# Side-chain replacements in a minibinder against a GntR-type domain

The target is an HTH gntR-type domain-containing protein from Actinomycetes.

Target sequence: MAGTRSPPTVSVMTIDREGPVPPYRQIAENLRARIANGTIPPGRRIPSLVALEAEFGVARDTLRKAVKVLKDEGLVETVTGMGVYVVDNHSEDQAGSGMV

Starting minibinder sequence: SNARRRRKLRAIRRLFRQVLRMIRDPGVSKVEKEEAADNLYFMVEDLFGEDGDYEEAKRVIKKLEKEIKAEMERVARQ

Predicted complex (target, then binder):
Amino acid sequence: MAGTRSPPTVSVMTIDREGPVPPYRQIAENLRARIANGTIPPGRRIPSLVALEAEFGVARDTLRKAVKVLKDEGLVETVTGMGVYVVDNHSEDQAGSGMV
Amino acid sequence: SNARRRRKLRAIRRLFRQVLRMIRDPGVSKVEKEEAADNLYFMVEDLFGEDGDYEEAKRVIKKLEKEIKAEMERVARQ
Repeated sequence: MAGTRSPPTVSVMTIDREGPVPPYRQIAENLRARIANGTIPPGRRIPSLVALEAEFGVARDTLRKAVKVLKDEGLVETVTGMGVYVVDNHSEDQAGSGMV
Repeated sequence: SNARRRRKLRAIRRLFRQVLRMIRDPGVSKVEKEEAADNLYFMVEDLFGEDGDYEEAKRVIKKLEKEIKAEMERVARQ
């Protein structure tokens, strides 16, 4: 099955290696979208680098740079020994959502 | 500053020894060992990134990757 590509588990994401946007930013955009639309909820772990490598087919250094973009934006944080987690700040909105 | 850097390096060494212990534990899966190593690399990036030392972080990670790979290979030969 020489013509078989990577599994189609990536819903809409294909890395554009010819354009001006580096792959690590494209991966960061993909993960940011999953966080924003609730696919990865606050307080939950993002896919591991092992899983992301299988998904995107890029080097570990590229994946670490993508995660760093999200960390620098405050969307995720490392929990020592556990992985990279979506920051859980929903408590700031708790008081306003249920009082009408 | 030098005290903060020494503290960061001690944290890295402590977690590295924990990763080695996990690698040597047959009850820990290969995926869990790889994830623990990746989490160590994330800590290195975080600690050196506070000072903007991204190139040093890459060098440290490369060294740790080599050592971790060697230990995983040694354990796999048993």

Every structure here is predicted, and every binding outcome is computed from those structures rather than measured.

## 1. N39F

The binder replacement N39F gives a large predicted loss. Asn39 only grazes target Gly81, Met82 and Gly83, and the phenylalanine variant cannot be placed reliably. A ring may be too bulky so near the target's backbone. The starting design remains the baseline.

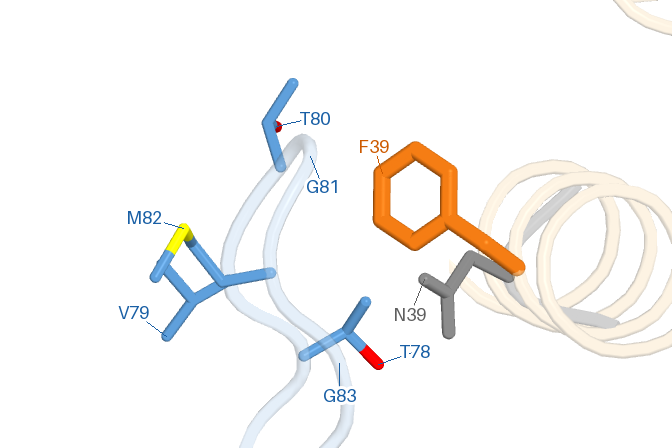
N39F beside target residues Thr78 through Gly83, with the old side chain gray, the new one orange and target residues blue. Here and below, any dashes link polar atoms that lie close in one sampled model; the text counts only contacts that most of the models share.

## 2. E65A

E65A leaves predicted binding essentially unchanged and is not adopted. The salt bridge from Glu65 to target Arg64 disappears. Possibly in compensation, binder Phe42 gains packing against target Thr78, and binder Glu45 pairs with target Lys71.

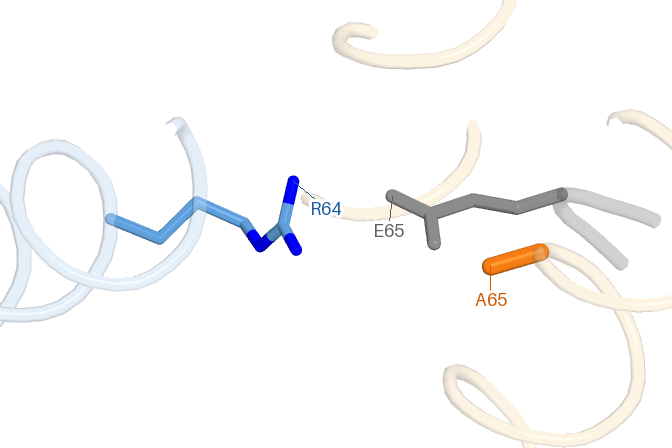
E65A with target Arg64.

## 3. E35D

With E35D, the design is predicted to bind better. Glu35 rests against target Ser48 and hydrogen-bonds to it, whereas Asp35 forms a salt bridge with target Arg45. The shorter side chain appears to position its charge better for that arginine. This variant becomes the baseline.

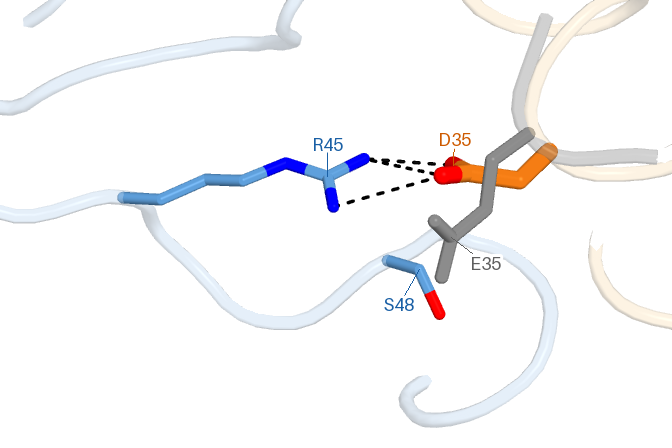
E35D with target Arg45 and Ser48.

## 4. D38T, F42I and D46E

Together, D38T, F42I and D46E underperform badly in silico and are dropped. In the baseline, Asp38 and Asp46 pair with target Arg60 and Lys71, respectively, while Phe42 covers target Leu49, Val67, Thr78 and Val84. The variant yields no dependable complex, and no single replacement can be blamed.

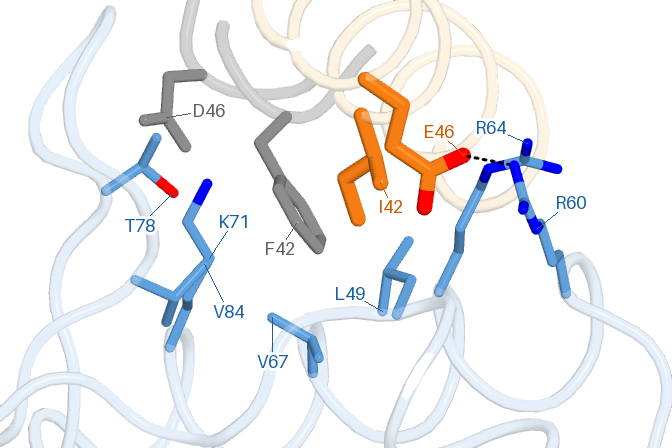
F42I and D46E with target Leu49, Val67, Lys71, Thr78 and Val84.

## 5. V31G, E34Y and N39V

The modelled interaction gets weaker with V31G, E34Y and N39V. Gly31, like the valine before it, only brushes target Val50. Tyr34 forfeits the baseline's salt bridge to target Arg60, and binder Tyr41 leaves target Arg64. These losses may outweigh the new packing of Val39 against target Gly83. The baseline stands.

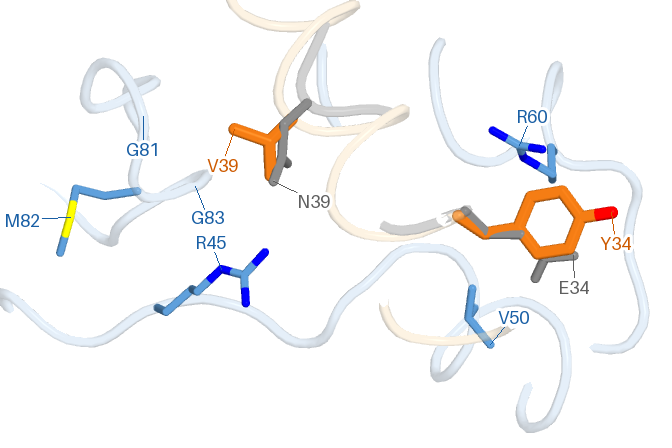
N39V and E34Y with target Val50, Arg60 and Gly81 through Gly83.

## 6. F42Y

The F42Y variant is predicted to bind more weakly and is set aside. The ring still meets target Leu49, Val67 and Val84, but no longer Thr78. The added hydroxyl is probably hard to accommodate on this largely nonpolar patch.

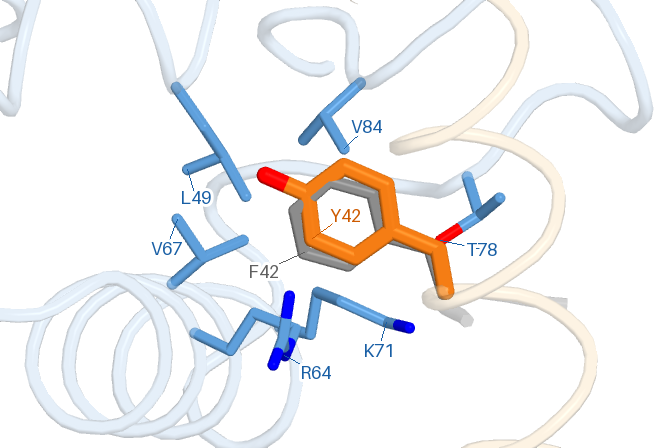
F42Y with target Leu49, Val67, Thr78 and Val84.

## 7. D35H

D35H produces a large predicted gain and enters the baseline. In place of the salt bridge to target Arg45, His35 lies against Arg45, Ser48 and Gly83, and the binder shifts. Binder Glu34 and Asp38 give up salt bridges with target Arg60 and hydrogen-bond to target Ser48 and the Leu49 backbone, respectively. Binder Asn39 reaches target Thr80, while Tyr41 loses target Arg64. The flat, polar ring may seat the helix better against the target's loops.

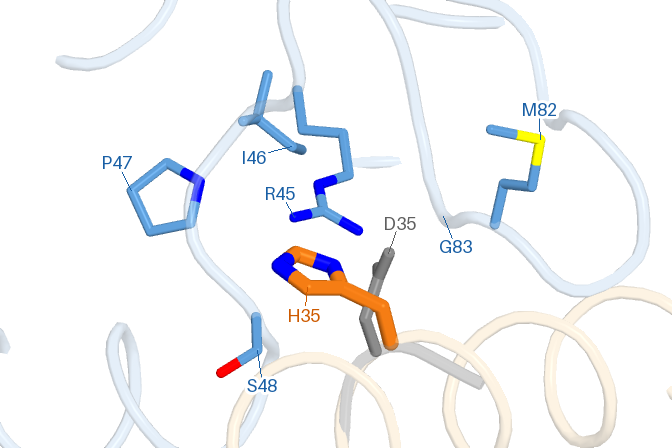
D35H with target Arg45, Ser48 and Gly83, the old binder superposed on the new pose.

## 8. E34M, F42Y and E45D

Combining E34M, F42Y and E45D makes the modelled interaction much weaker, so none is kept. The bound arrangement is uncertain. Methionine cannot reproduce the hydrogen bond from Glu34 to target Ser48, and a shorter acid at binder position 45 may reach target Arg64 poorly. Only F42Y has been shown to be unfavorable alone.

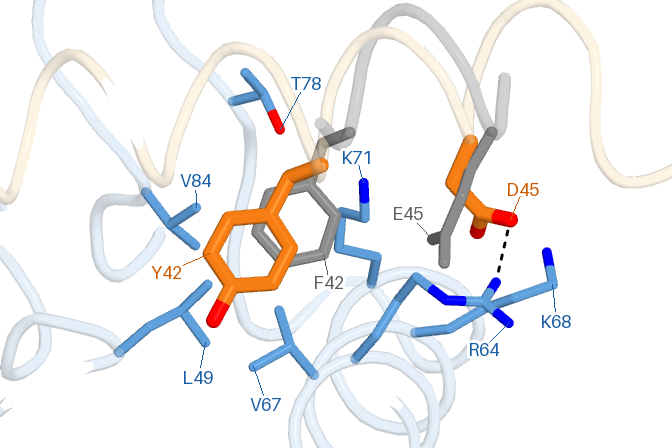
F42Y and E45D with target Leu49, Arg64, Val67 and Val84.

## 9. I61D

The I61D variant is predicted to bind far worse, leaving the baseline unchanged. Ile61 leans on target Arg64, whereas Asp61 forms salt bridges with Arg60 and Arg64. Loop contacts also rearrange, with binder His35 and Asn39 both losing target Gly83. The new charge pairs apparently do not repay the lost nonpolar packing and the cost of stripping water from a carboxylate.

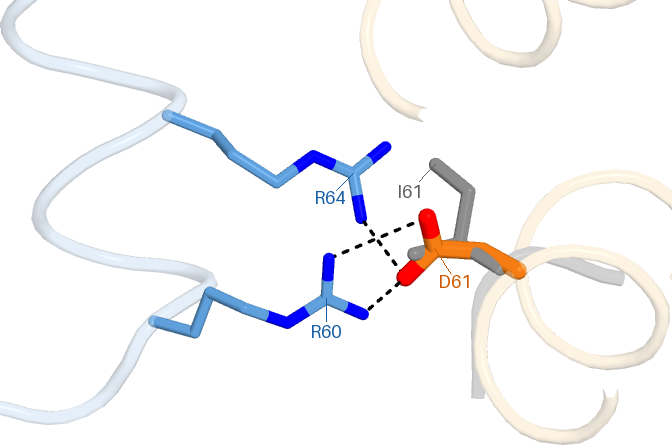
I61D with target Arg60 and Arg64.

## 10. N39A

N39A outperforms the baseline in silico and is carried forward. Asn39 hydrogen-bonds to the backbone of target Gly81, Met82 and Gly83, while Ala39 simply sits against Gly83. Binder Asp38 gains packing with target Ser48, although His35 and Glu45 lose some of theirs. A close fit at this loop may matter more than hydrogen bonding.

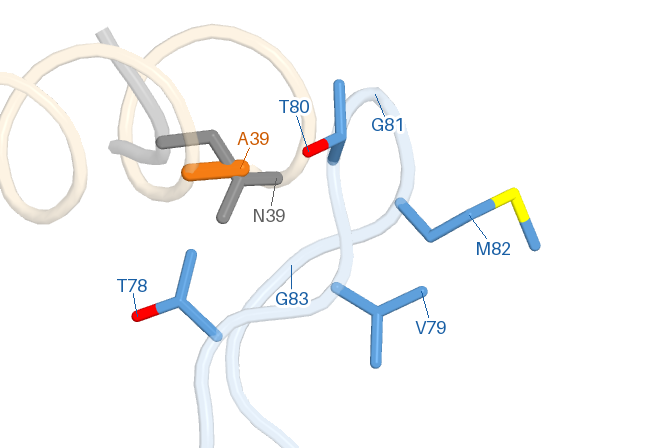
N39A with target Thr78 through Gly83.

## 11. D38F, F42W and M43Q

A large predicted loss follows D38F, F42W and M43Q, which are discarded. No trustworthy placement emerges. The replacements remove the carboxylate that bonds to the backbone of target Leu49, enlarge the central ring and make a contact with target Thr78 more polar. Any of these could contribute.

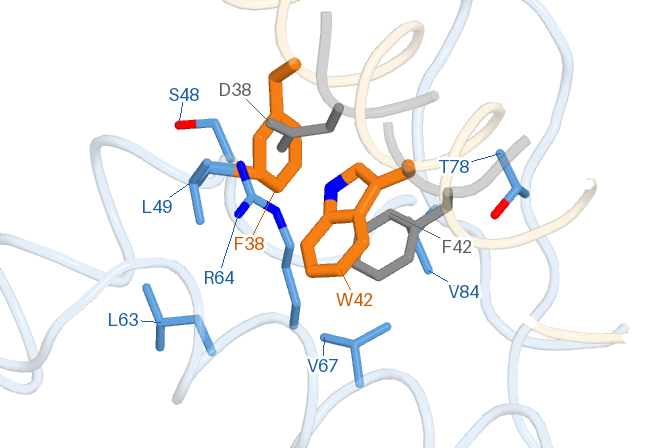
F42W and D38F with target Ser48, Leu49, Val67 and Val84.

## 12. A39L

A39L underperforms in silico, so alanine stays. Leu39 extends the contact with target Gly83 to Thr78, Thr80, Gly81 and Met82. However, binder Asp38 and Phe42 lose packing with target Ser48 and Thr78, respectively, and binder Lys62 loses its salt bridge to target Asp61. The larger side chain plausibly nudges the binder out of place.

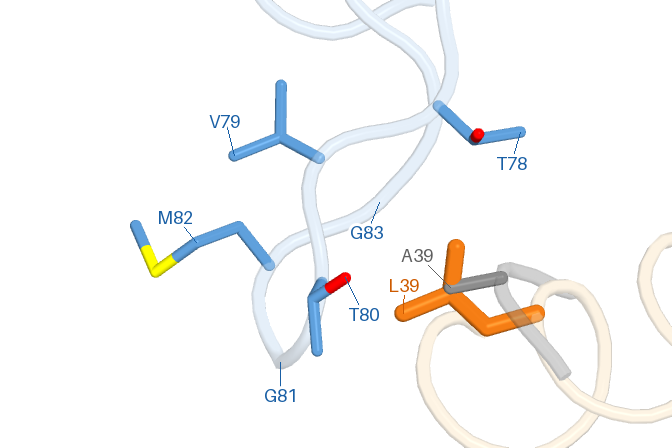
A39L with target Thr78 through Gly83.

## 13. H35Q, F42S and I61Q

With H35Q, F42S and I61Q, the design is predicted to bind much more weakly. Gln35 still contacts target Arg45 and Ser48, and Gln61 still meets target Arg64. Ser42 hydrogen-bonds to target Lys71 and Thr78 but abandons Leu49, Arg64, Val67 and Val84. Lost hydrophobic packing is a likely cause, though it is not isolated here. The baseline is retained.

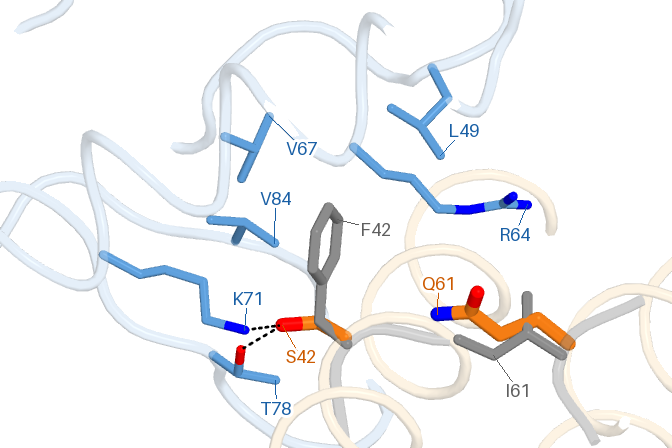
F42S and I61Q with target Leu49, Arg64, Val67, Lys71, Thr78 and Val84.

## 14. E34W

E34W is roughly neutral in silico and is not adopted. Trp34 keeps the contact with target Val50 but loses the hydrogen bond to Ser48, while binder Ala36 gains target Gly81. The position seems to tolerate bulk without benefiting from it.

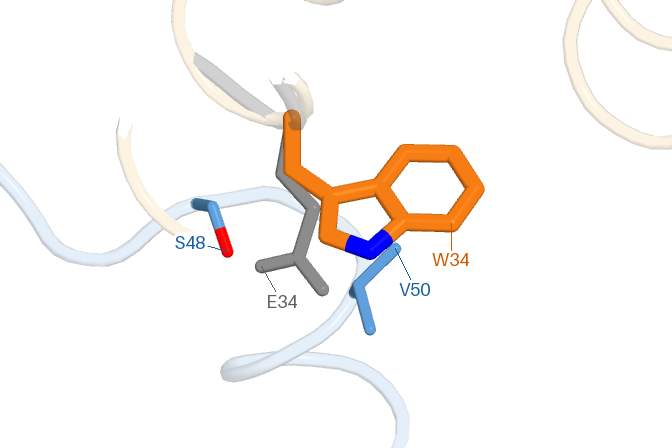
E34W with target Ser48 and Val50.

## 15. L15Q, G49A and K58R

The variant carrying L15Q, G49A and K58R is predicted to bind more tightly and becomes the baseline. Gln15 settles against target Thr80, which leucine hardly reaches. Arg58 packs and forms a salt bridge with target Asp61, whereas lysine has no lasting contact. Binder position 49 stays off the interface, although alanine may stabilize its helix. The contributions cannot be separated.

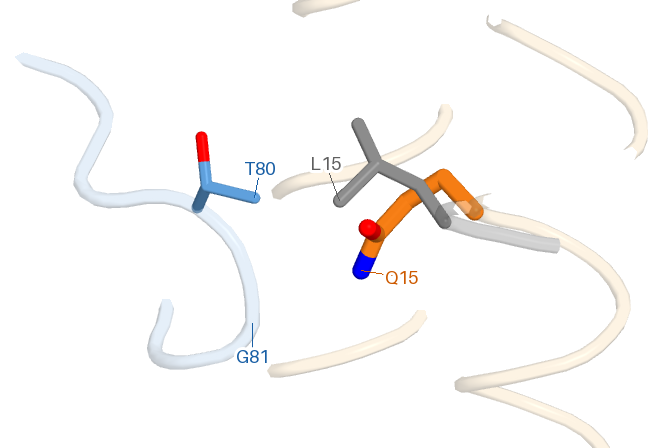
L15Q with target Thr80 and Gly81.

## 16. D46W, R58Y and I61W

D46W, R58Y and I61W bring a predicted loss and are not kept. Trp46 and Tyr58 surrender salt bridges to target Lys71 and Asp61, respectively, and find no stable partners. Trp61 remains against target Arg64, but binder Glu65 loses target Arg60. The missing charge pairs offer a plausible explanation.

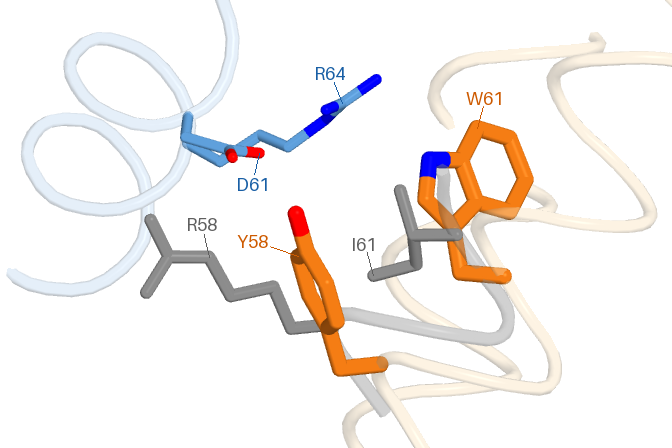
I61W and R58Y with target Asp61 and Arg64.

## 17. H35E, A39N and R58K

Restoring starting residues through H35E, A39N and R58K makes the modelled interaction far weaker. Glu35 engages target Ser48 but not Arg45 or Pro47, Asn39 only skims target Gly81 through Gly83, and Lys58 loses target Asp61. This agrees with the earlier predicted gains at binder positions 35 and 39, and the baseline holds.

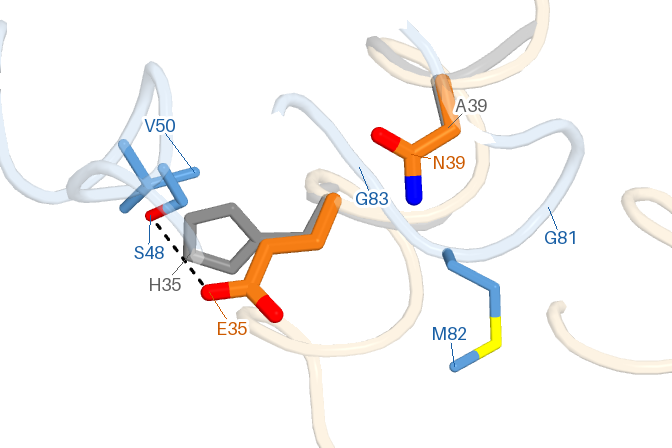
H35E and A39N with target Ser48, Val50 and Gly81 through Gly83, the old binder superposed on the new pose.

## Final design and predicted preferences

The best design is variant 15, which differs from the start by L15Q, E35H, N39A, G49A and K58R. It is predicted to bind far better than the starting design, with a confidently modelled interface.

Final sequence: SNARRRRKLRAIRRQFRQVLRMIRDPGVSKVEKEHAADALYFMVEDLFAEDGDYEEARRVIKKLEKEIKAEMERVARQ

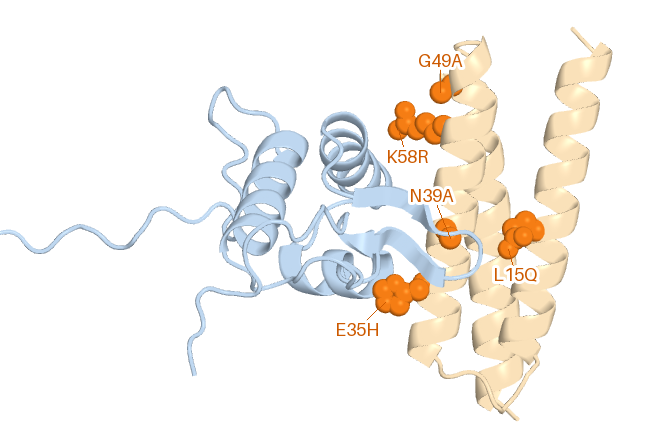
The final complex, with the target pale blue, the binder pale orange and side chains that differ from the start as orange spheres.

The predictions favor an interface built around the binder's second helix. Phenylalanine suits position 42, over target Leu49, Val67 and Val84. Histidine suits position 35, against target Arg45, Pro47 and Ser48, and position 39 does best with a small alanine beside target Thr80 and Gly83. Nearby, binder Asp38 hydrogen-bonds to the backbone of target Leu49, while position 34 is more permissive.

On the third helix, the models prefer isoleucine to aspartate at position 61, against target Arg64. Complementary charges complete the interface: binder Glu45 and Glu65 pair with target Arg64, binder Asp46 with target Lys71, and binder Arg58 and Lys62 with target Asp61. Their individual value is less certain, since only Glu65 is replaced alone, with little effect.

The predictions disfavor bulk at binder position 39, a hydroxyl on the ring at 42 and an acid at 61. Extra contacts or salt bridges at one residue do not ensure a predicted gain when they come with losses elsewhere in the interface.